The target was adenylyl-sulfate kinase from Halobacteria, or possibly one domain of it: MILWLVGLSSAGKTTVGHELYKKIKRERNDVLFLDGDHLREVWGDDIGHTEKARYENGWRYCRLGKLLDDQGIHAVCCVLSLFKEHRQWNRQNLSSYFEVYLEVPMETLKRRDAKDLYARAERGEIENVVGVDIPFETPEDPDLVLENDDPPTDPDVLADRILDALPDDSPFP

The starting binder was a nanobody, numbered here sequentially along its chain: QVQLQESGGGLVQAGGSLRLSCAASGNTDGIFTMGWYRQAPGKEREFVAAISLTGVTNYADSVKGRFTISRDNAKNTVYLQMNSLKPEDTAVYYCASPGTGYWGQGTQVTVSS

Predicted starting complex, target first:
Amino acid sequence: MILWLVGLSSAGKTTVGHELYKKIKRERNDVLFLDGDHLREVWGDDIGHTEKARYENGWRYCRLGKLLDDQGIHAVCCVLSLFKEHRQWNRQNLSSYFEVYLEVPMETLKRRDAKDLYARAERGEIENVVGVDIPFETPEDPDLVLENDDPPTDPDVLADRILDALPDDSPFP
Amino acid sequence: QVQLQESGGGLVQAGGSLRLSCAASGNTDGIFTMGWYRQAPGKEREFVAAISLTGVTNYADSVKGRFTISRDNAKNTVYLQMNSLKPEDTAVYYCASPGTGYWGQGTQVTVSS
Repeated sequence: MILWLVGLSSAGKTTVGHELYKKIKRERNDVLFLDGDHLREVWGDDIGHTEKARYENGWRYCRLGKLLDDQGIHAVCCVLSLFKEHRQWNRQNLSSYFEVYLEVPMETLKRRDAKDLYARAERGEIENVVGVDIPFETPEDPDLVLENDDPPTDPDVLADRILDALPDDSPFP
Repeated sequence: QVQLQESGGGLVQAGGSLRLSCAASGNTDGIFTMGWYRQAPGKEREFVAAISLTGVTNYADSVKGRFTISRDNAKNTVYLQMNSLKPEDTAVYYCASPGTGYWGQGTQVTVSS
């Protein structure tokens, strides 16, 4: 099964995804944890964060997901997932795909803004910030929407809600 | 190799409307999102609005509900409809494509009280 956790920067997707991965890893060894940095590290950080680079990197995650799926390896993927084309391809081509959208209001993301990312983009100091100068379209048909507004929900609780929402024939407990 | 040309700026009274245009020419194959920034005298440049190749939009809070960004992909042109203009909207408006380094030369918008 490929678990696809979608969210903007500061939404908490890596934290929730890591808790989900740990819960699965306790019961089985055939699961990977992947976040936005892992594939950049594997390819030697060869592409940036422009819209074109995000499009190409998104295909890398999709194709890796297919490779894992064909060999019966599970993955928890924590991705921004800017392009609906990638999510549509996953749903059509992966045998077991579960899409979670971690929804946080923009005003909450701006308050969390630990690296001043959104504020700097609004001031025009930096570019390529999804949710500011690169528009973000929310997933149209996720299998689960998790709200993570303030006060934030314990990542352990959100991970349990993902497990509870999985289909009855899911390989996970 | 990409040229961005703004037009439609001018002088308008508060409460009025203007429509800006930005025509892209040259090799536009790497141009996905187009947007507008503005810079008032003595202030830093700020983000105004952006529209993706597929029509997804985003707006700065200060212009939300008053400004509308749109695009005509057949003409490689992006539009900014500015309604209910305020003196605070007075600035030079720049068309740009994020992360590409392509910027227009700017068009002056002046809103008198």

All structures were predicted, and every statement about binding rests on a computed assessment of those models, not on measurement.

The first variant put leucine in place of Phe32, in the binder's CDR1, and predicted affinity rose. Phenylalanine had rested against the target's Glu51 and Lys52, whereas leucine kept only Glu51, and the binder's Val56 also lost touch with Glu137. Fewer contacts do not explain a gain, though a flexible chain may fit this charged helix better than a rigid ring. Leu32 was carried forward.

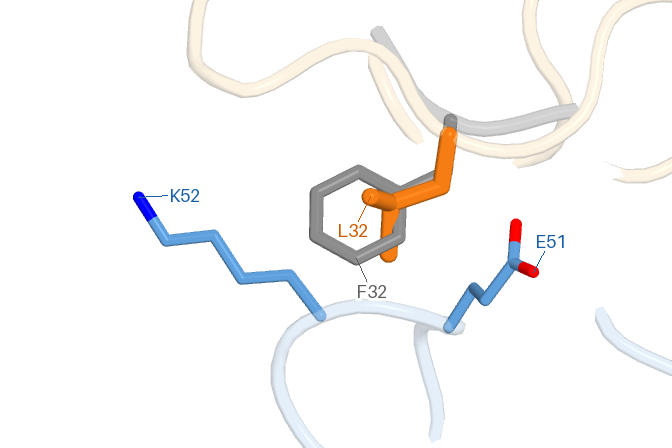
Leucine in place of Phe32 beside the target's Glu51 and Lys52, with the old side chain gray, the new one orange and target residues blue. These views use one predicted model apiece and draw its polar contacts as dashes; the text counts only contacts that most of the models share.

With methionine in place of Ser52 and valine in place of Asn58 in CDR2, plus asparagine in place of Gly99 in CDR3, predicted affinity fell sharply. The variant could not be placed reliably on the target. In the running best, Ser52 lay against the target's Pro135, Asn58 hydrogen-bonded to the backbone of Gly131 and Val132, and Gly99 made a backbone hydrogen bond to Glu127. Valine cannot reproduce asparagine's side-chain bonding, but any of the three changes could have been responsible.

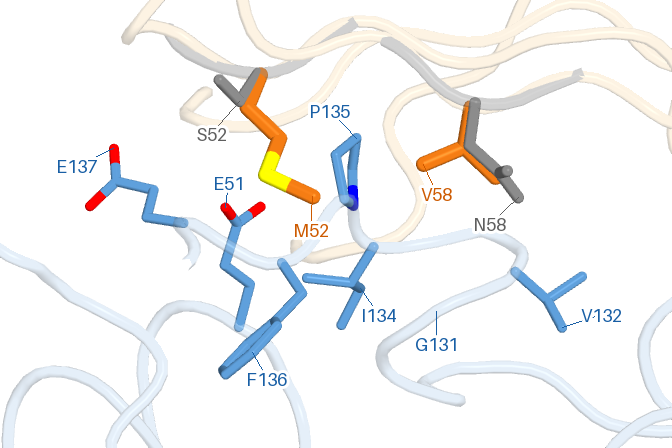
Methionine in place of Ser52 and valine in place of Asn58, laid onto the earlier pose near the target's Gly131, Val132 and Pro135.

Proline in place of Val56 in CDR2, isoleucine in place of Pro98 in CDR3 and serine in place of Gly99 together brought a large decrease in predicted affinity. The original residues had met the target's Pro135, Asp133 and Glu127, respectively, and no dependable binding mode remained. Exchanging prolines and glycines alters backbone freedom, so either loop may have changed shape.

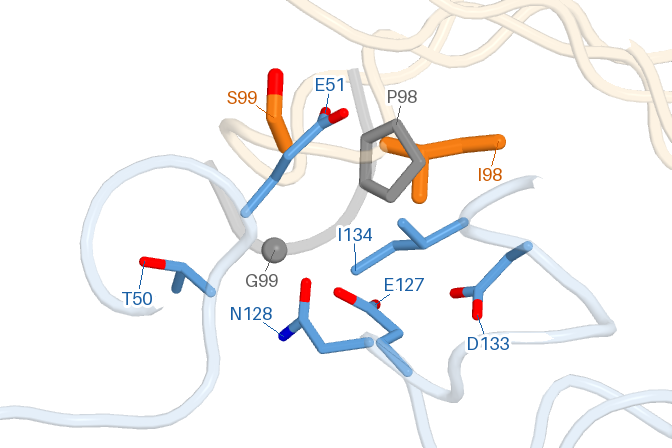
Isoleucine in place of Pro98 and serine in place of Gly99, near the target's Glu127, Asn128 and Asp133.

Histidine in place of Gly99, on its own, made predicted affinity fall steeply and left the complex uncertain. Glycine had bonded to the target's Glu127 through its backbone, which suggests that a close approach or an unusual loop conformation left no room for a ring.

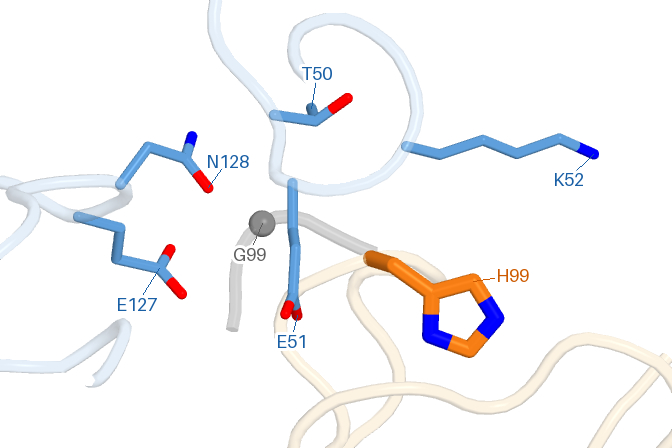
Histidine in place of Gly99, laid onto the earlier pose near the target's Glu127 and Asn128.

The next variant had arginine in place of Thr33 in CDR1, leucine in place of Pro98 and valine in place of Gly99, and predicted affinity decreased greatly. Thr33 had hydrogen-bonded to the target's Glu51 through both backbone and side chain while touching Pro135. No convincing arrangement replaced this or the CDR3 contacts with Asp133 and Glu127. Crowding was plausible, though it could not be pinned on one change.

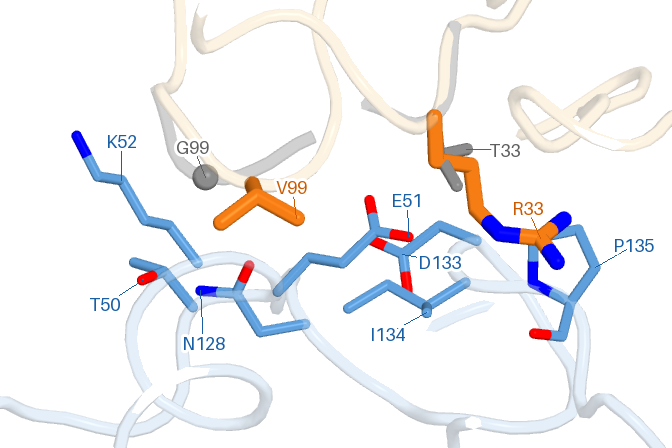
Arginine in place of Thr33 and valine in place of Gly99, laid onto the earlier pose near the target's Glu51, Asn128 and Pro135.

Arginine in place of Leu32 left predicted affinity essentially unchanged. It lay against the target's Glu51, as leucine had, and also reached Tyr55, but formed no salt bridge. The position seemed to accept a flexible chain whether charged or not. Leucine stayed in the running best.

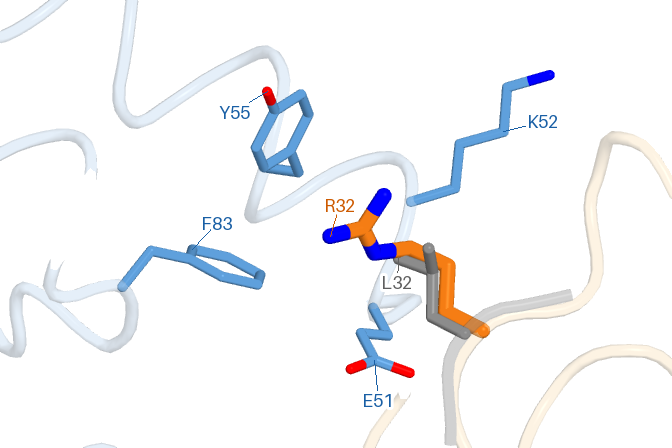
Arginine in place of Leu32, with the target's Glu51, Lys52, Tyr55 and Phe83.

With lysine alone in place of Thr33, predicted affinity fell a long way, and the binder had no well-defined placement. A positive charge might seem suited to the target's Glu51, but lysine probably could not mimic a short hydroxyl-bearing residue seated between Glu51 and Pro135.

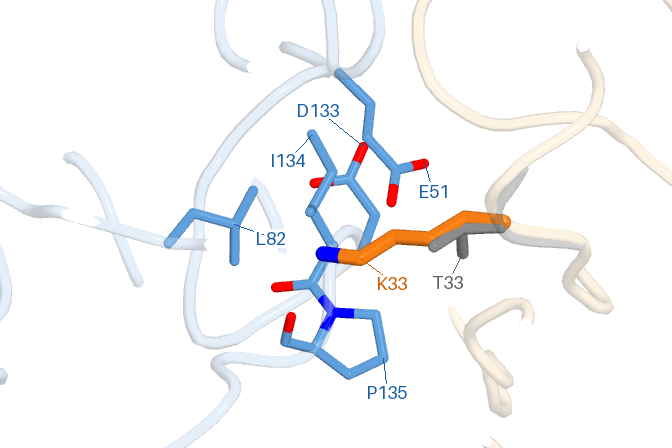
Lysine in place of Thr33, laid onto the earlier pose near the target's Glu51, Asp133 and Pro135.

Three CDR2 changes, phenylalanine in place of both Ala50 and Ile51 and asparagine in place of Val56, produced a steep decrease in predicted affinity, with no trustworthy complex. Ala50 had sat against the target's Asp133 and Pro135, Val56 against Pro135, and Ile51 had only grazed that proline. A ring may have overfilled the alanine's space, although the changes were not separated.

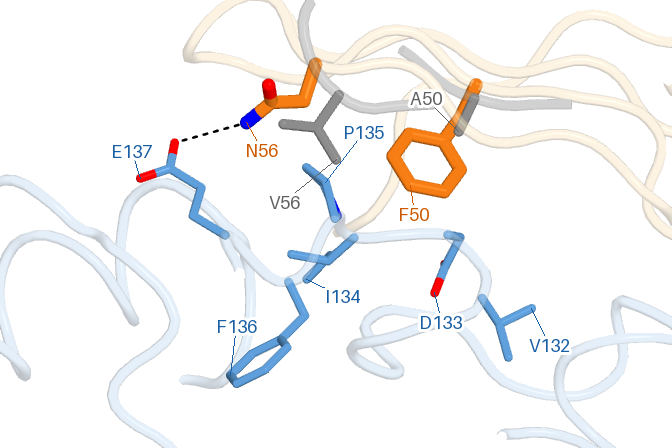
Phenylalanine in place of Ala50 and asparagine in place of Val56, beside the target's Val132 to Glu137.

Isoleucine in place of Pro98, this time alone, increased predicted affinity. Like proline, it packed against the target's Asp133. Elsewhere, the binder's Leu32 gained contact with Lys52 and its framework Tyr37 with Gly124, while Ser52 eased away from Pro135. The branched side chain or freer backbone may have let the nanobody settle better. Ile98 joined the running best, and its earlier poor showing now pointed to the accompanying changes at positions 56 and 99.

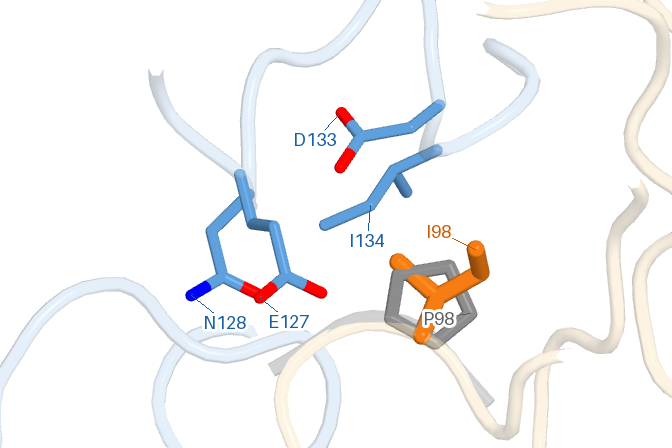
Isoleucine in place of Pro98, with the target's Glu127, Asn128, Asp133 and Ile134.

Predicted affinity held about level with aspartate in place of Gly30 in CDR1. Glycine had made no consistent contact, and aspartate formed a salt bridge with the target's Lys52. Such pairs often gain little if they must compete with water. The change was not kept at this point.

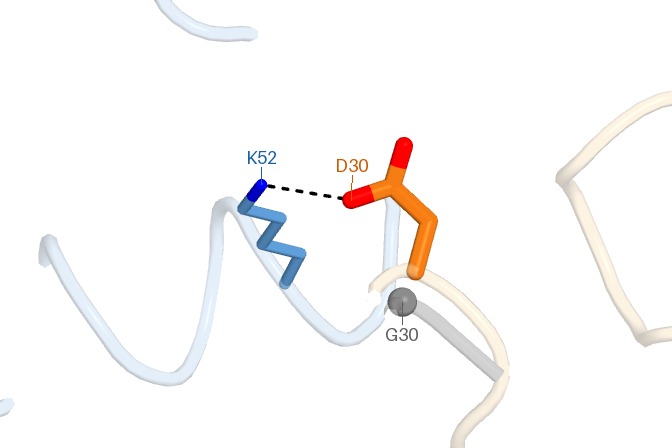
Aspartate in place of Gly30, with the target's Lys52.

Glutamate in place of Thr33 caused a large fall in predicted affinity, and no reliable complex emerged. It removed the hydroxyl that had bonded to the target's Glu51 and would have put like charges close together. Since lysine had also fared badly, size and hydrogen-bond geometry probably mattered more than the sign of the charge.

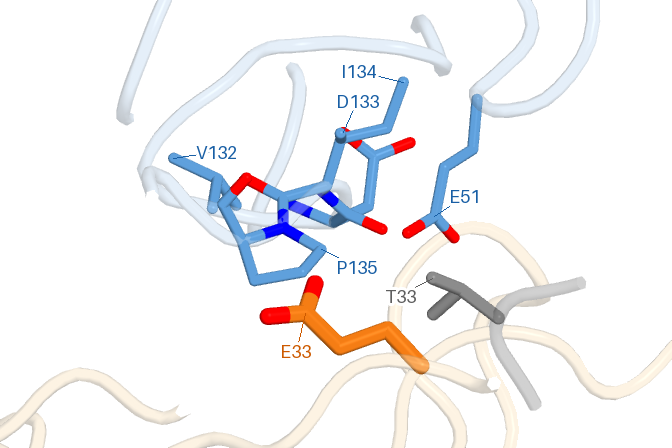
Glutamate in place of Thr33, near the target's Glu51, Asp133 and Pro135.

When leucine went in place of Ala50, glutamate in place of Val56 and phenylalanine in place of Ile98, predicted affinity decreased sharply and the binding mode became uncertain. Ala50 and Ile98 had both abutted the target's Asp133, while Val56 lay against Pro135 and, in this running best, Glu137. Extra bulk around Asp133 and repulsion from Glu137 were both possible causes.

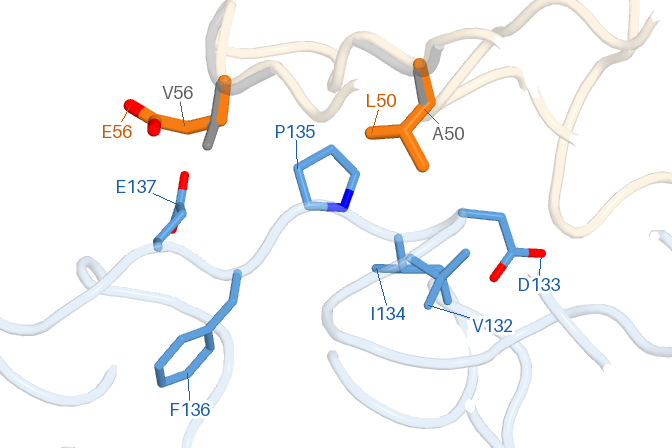
Glutamate in place of Val56 and leucine in place of Ala50, laid onto the earlier pose near the target's Asp133, Pro135 and Glu137.

With alanine in place of Ile98, predicted affinity fell heavily. Isoleucine's packing against the target's Asp133 gave way to glancing contacts with Glu127, Asn128, Asp133 and Ile134. A methyl group was apparently too small for a space that proline had filled adequately and isoleucine better.

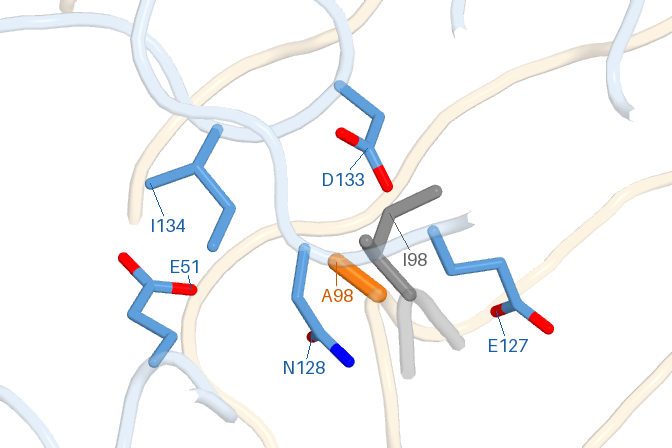
Alanine in place of Ile98, near the target's Glu127, Asn128, Asp133 and Ile134.

Aspartate in place of Ile51 also led to a large decrease in predicted affinity. The binder's faint contact with the target's Pro135 at this position disappeared, and Thr33 lost Pro135 while Asn58 gained it. These shifts hardly account for so large an effect. This isoleucine usually faces a nanobody's core, so a charge there may have unsettled CDR2.

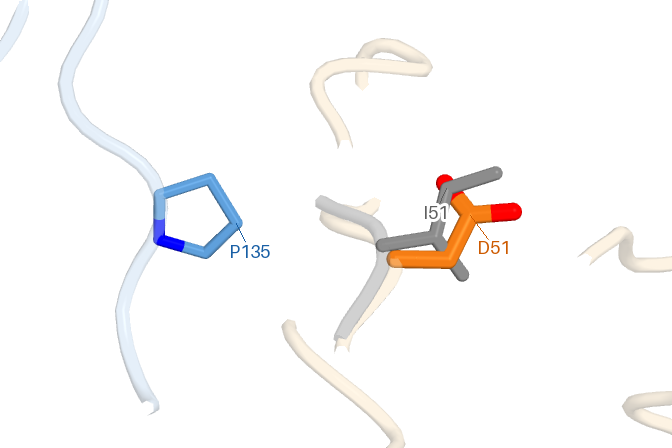
Aspartate in place of Ile51, with the target's Pro135.

A variant with isoleucine in place of Thr33, valine in place of Ile51 and arginine in place of Ile98 saw predicted affinity fall far below that of the running best. It had no credible placement. It gave up the hydroxyl bonded to the target's Glu51 and the branched chain against Asp133, and shortened the residue that skimmed Pro135. The individual costs could not be told apart.

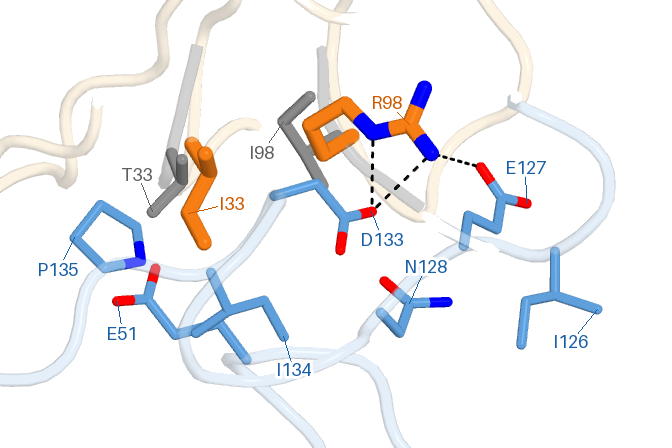
Arginine in place of Ile98 and isoleucine in place of Thr33, near the target's Glu51, Asp133 and Pro135.

Aspartate in place of Gly30, combined with asparagine in place of Ser52 and serine in place of Thr54 in CDR2, made predicted affinity rise. Asp30 again paired with the target's Lys52. Where Ser52 had only brushed Pro135, Asn52 packed against it and hydrogen-bonded to Glu137, while Ser54 gave up threonine's hydrogen bond to that glutamate. Asp30 alone had been neutral, suggesting that the CDR2 pair contributed, but neither was tested singly. All three changes were kept.

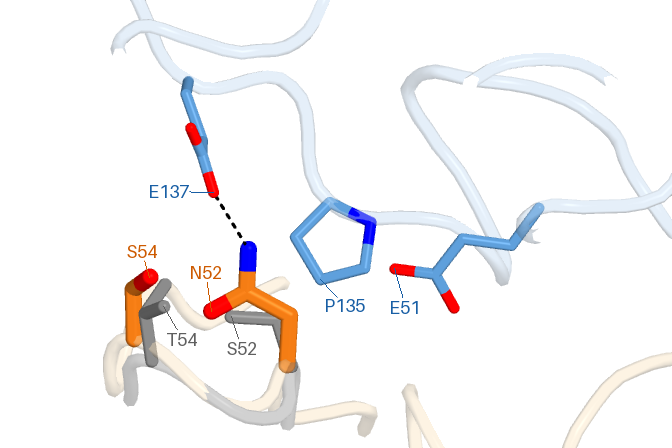
Asparagine in place of Ser52 and serine in place of Thr54, with the target's Glu51, Pro135 and Glu137.

This variant, carrying Asp30, Leu32, Asn52, Ser54 and Ile98, was the best overall, with a confidently modelled interface and predicted affinity far above that of the starting design: QVQLQESGGGLVQAGGSLRLSCAASGNTDDILTMGWYRQAPGKEREFVAAINLSGVTNYADSVKGRFTISRDNAKNTVYLQMNSLKPEDTAVYYCASIGTGYWGQGTQVTVSS

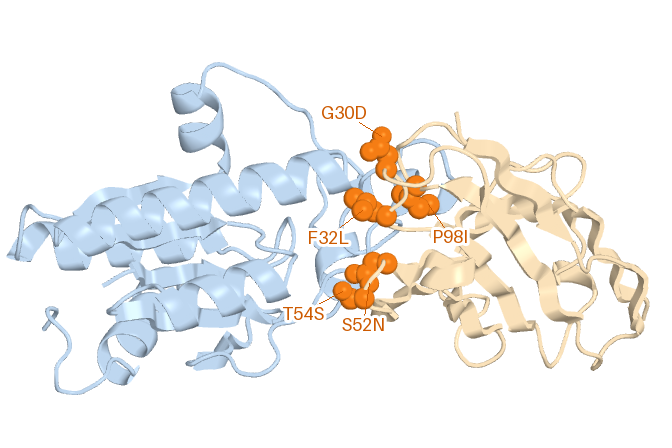
The final complex, with the target pale blue, the binder pale orange and side chains that differ from the start as orange spheres.

For this largely acidic site, the predictions favored close fit and well-placed hydrogen bonds over added charge. On the binder, they favored threonine at 33 for the target's Glu51, a medium-sized branched hydrophobe at 98 against Asp133, and glycine at 99 beside Glu127. Leucine or arginine served at 32, and Ile51 was best retained. Asn52, with Ser54, suited Pro135 and Glu137, while Asp30's salt bridge was optional on its own.

Ala50, Val56 and Asn58 lined the target's loop from Gly131 to Pro135, and every variant altering them lost predicted affinity, though always alongside other changes. The untested framework residues Phe47 and Asp61 engaged the target's Glu122 and Lys110, respectively. The predictions argued against long charged residues at 33, a residue as small as alanine at 98, bulk at 99 and an acid at 51.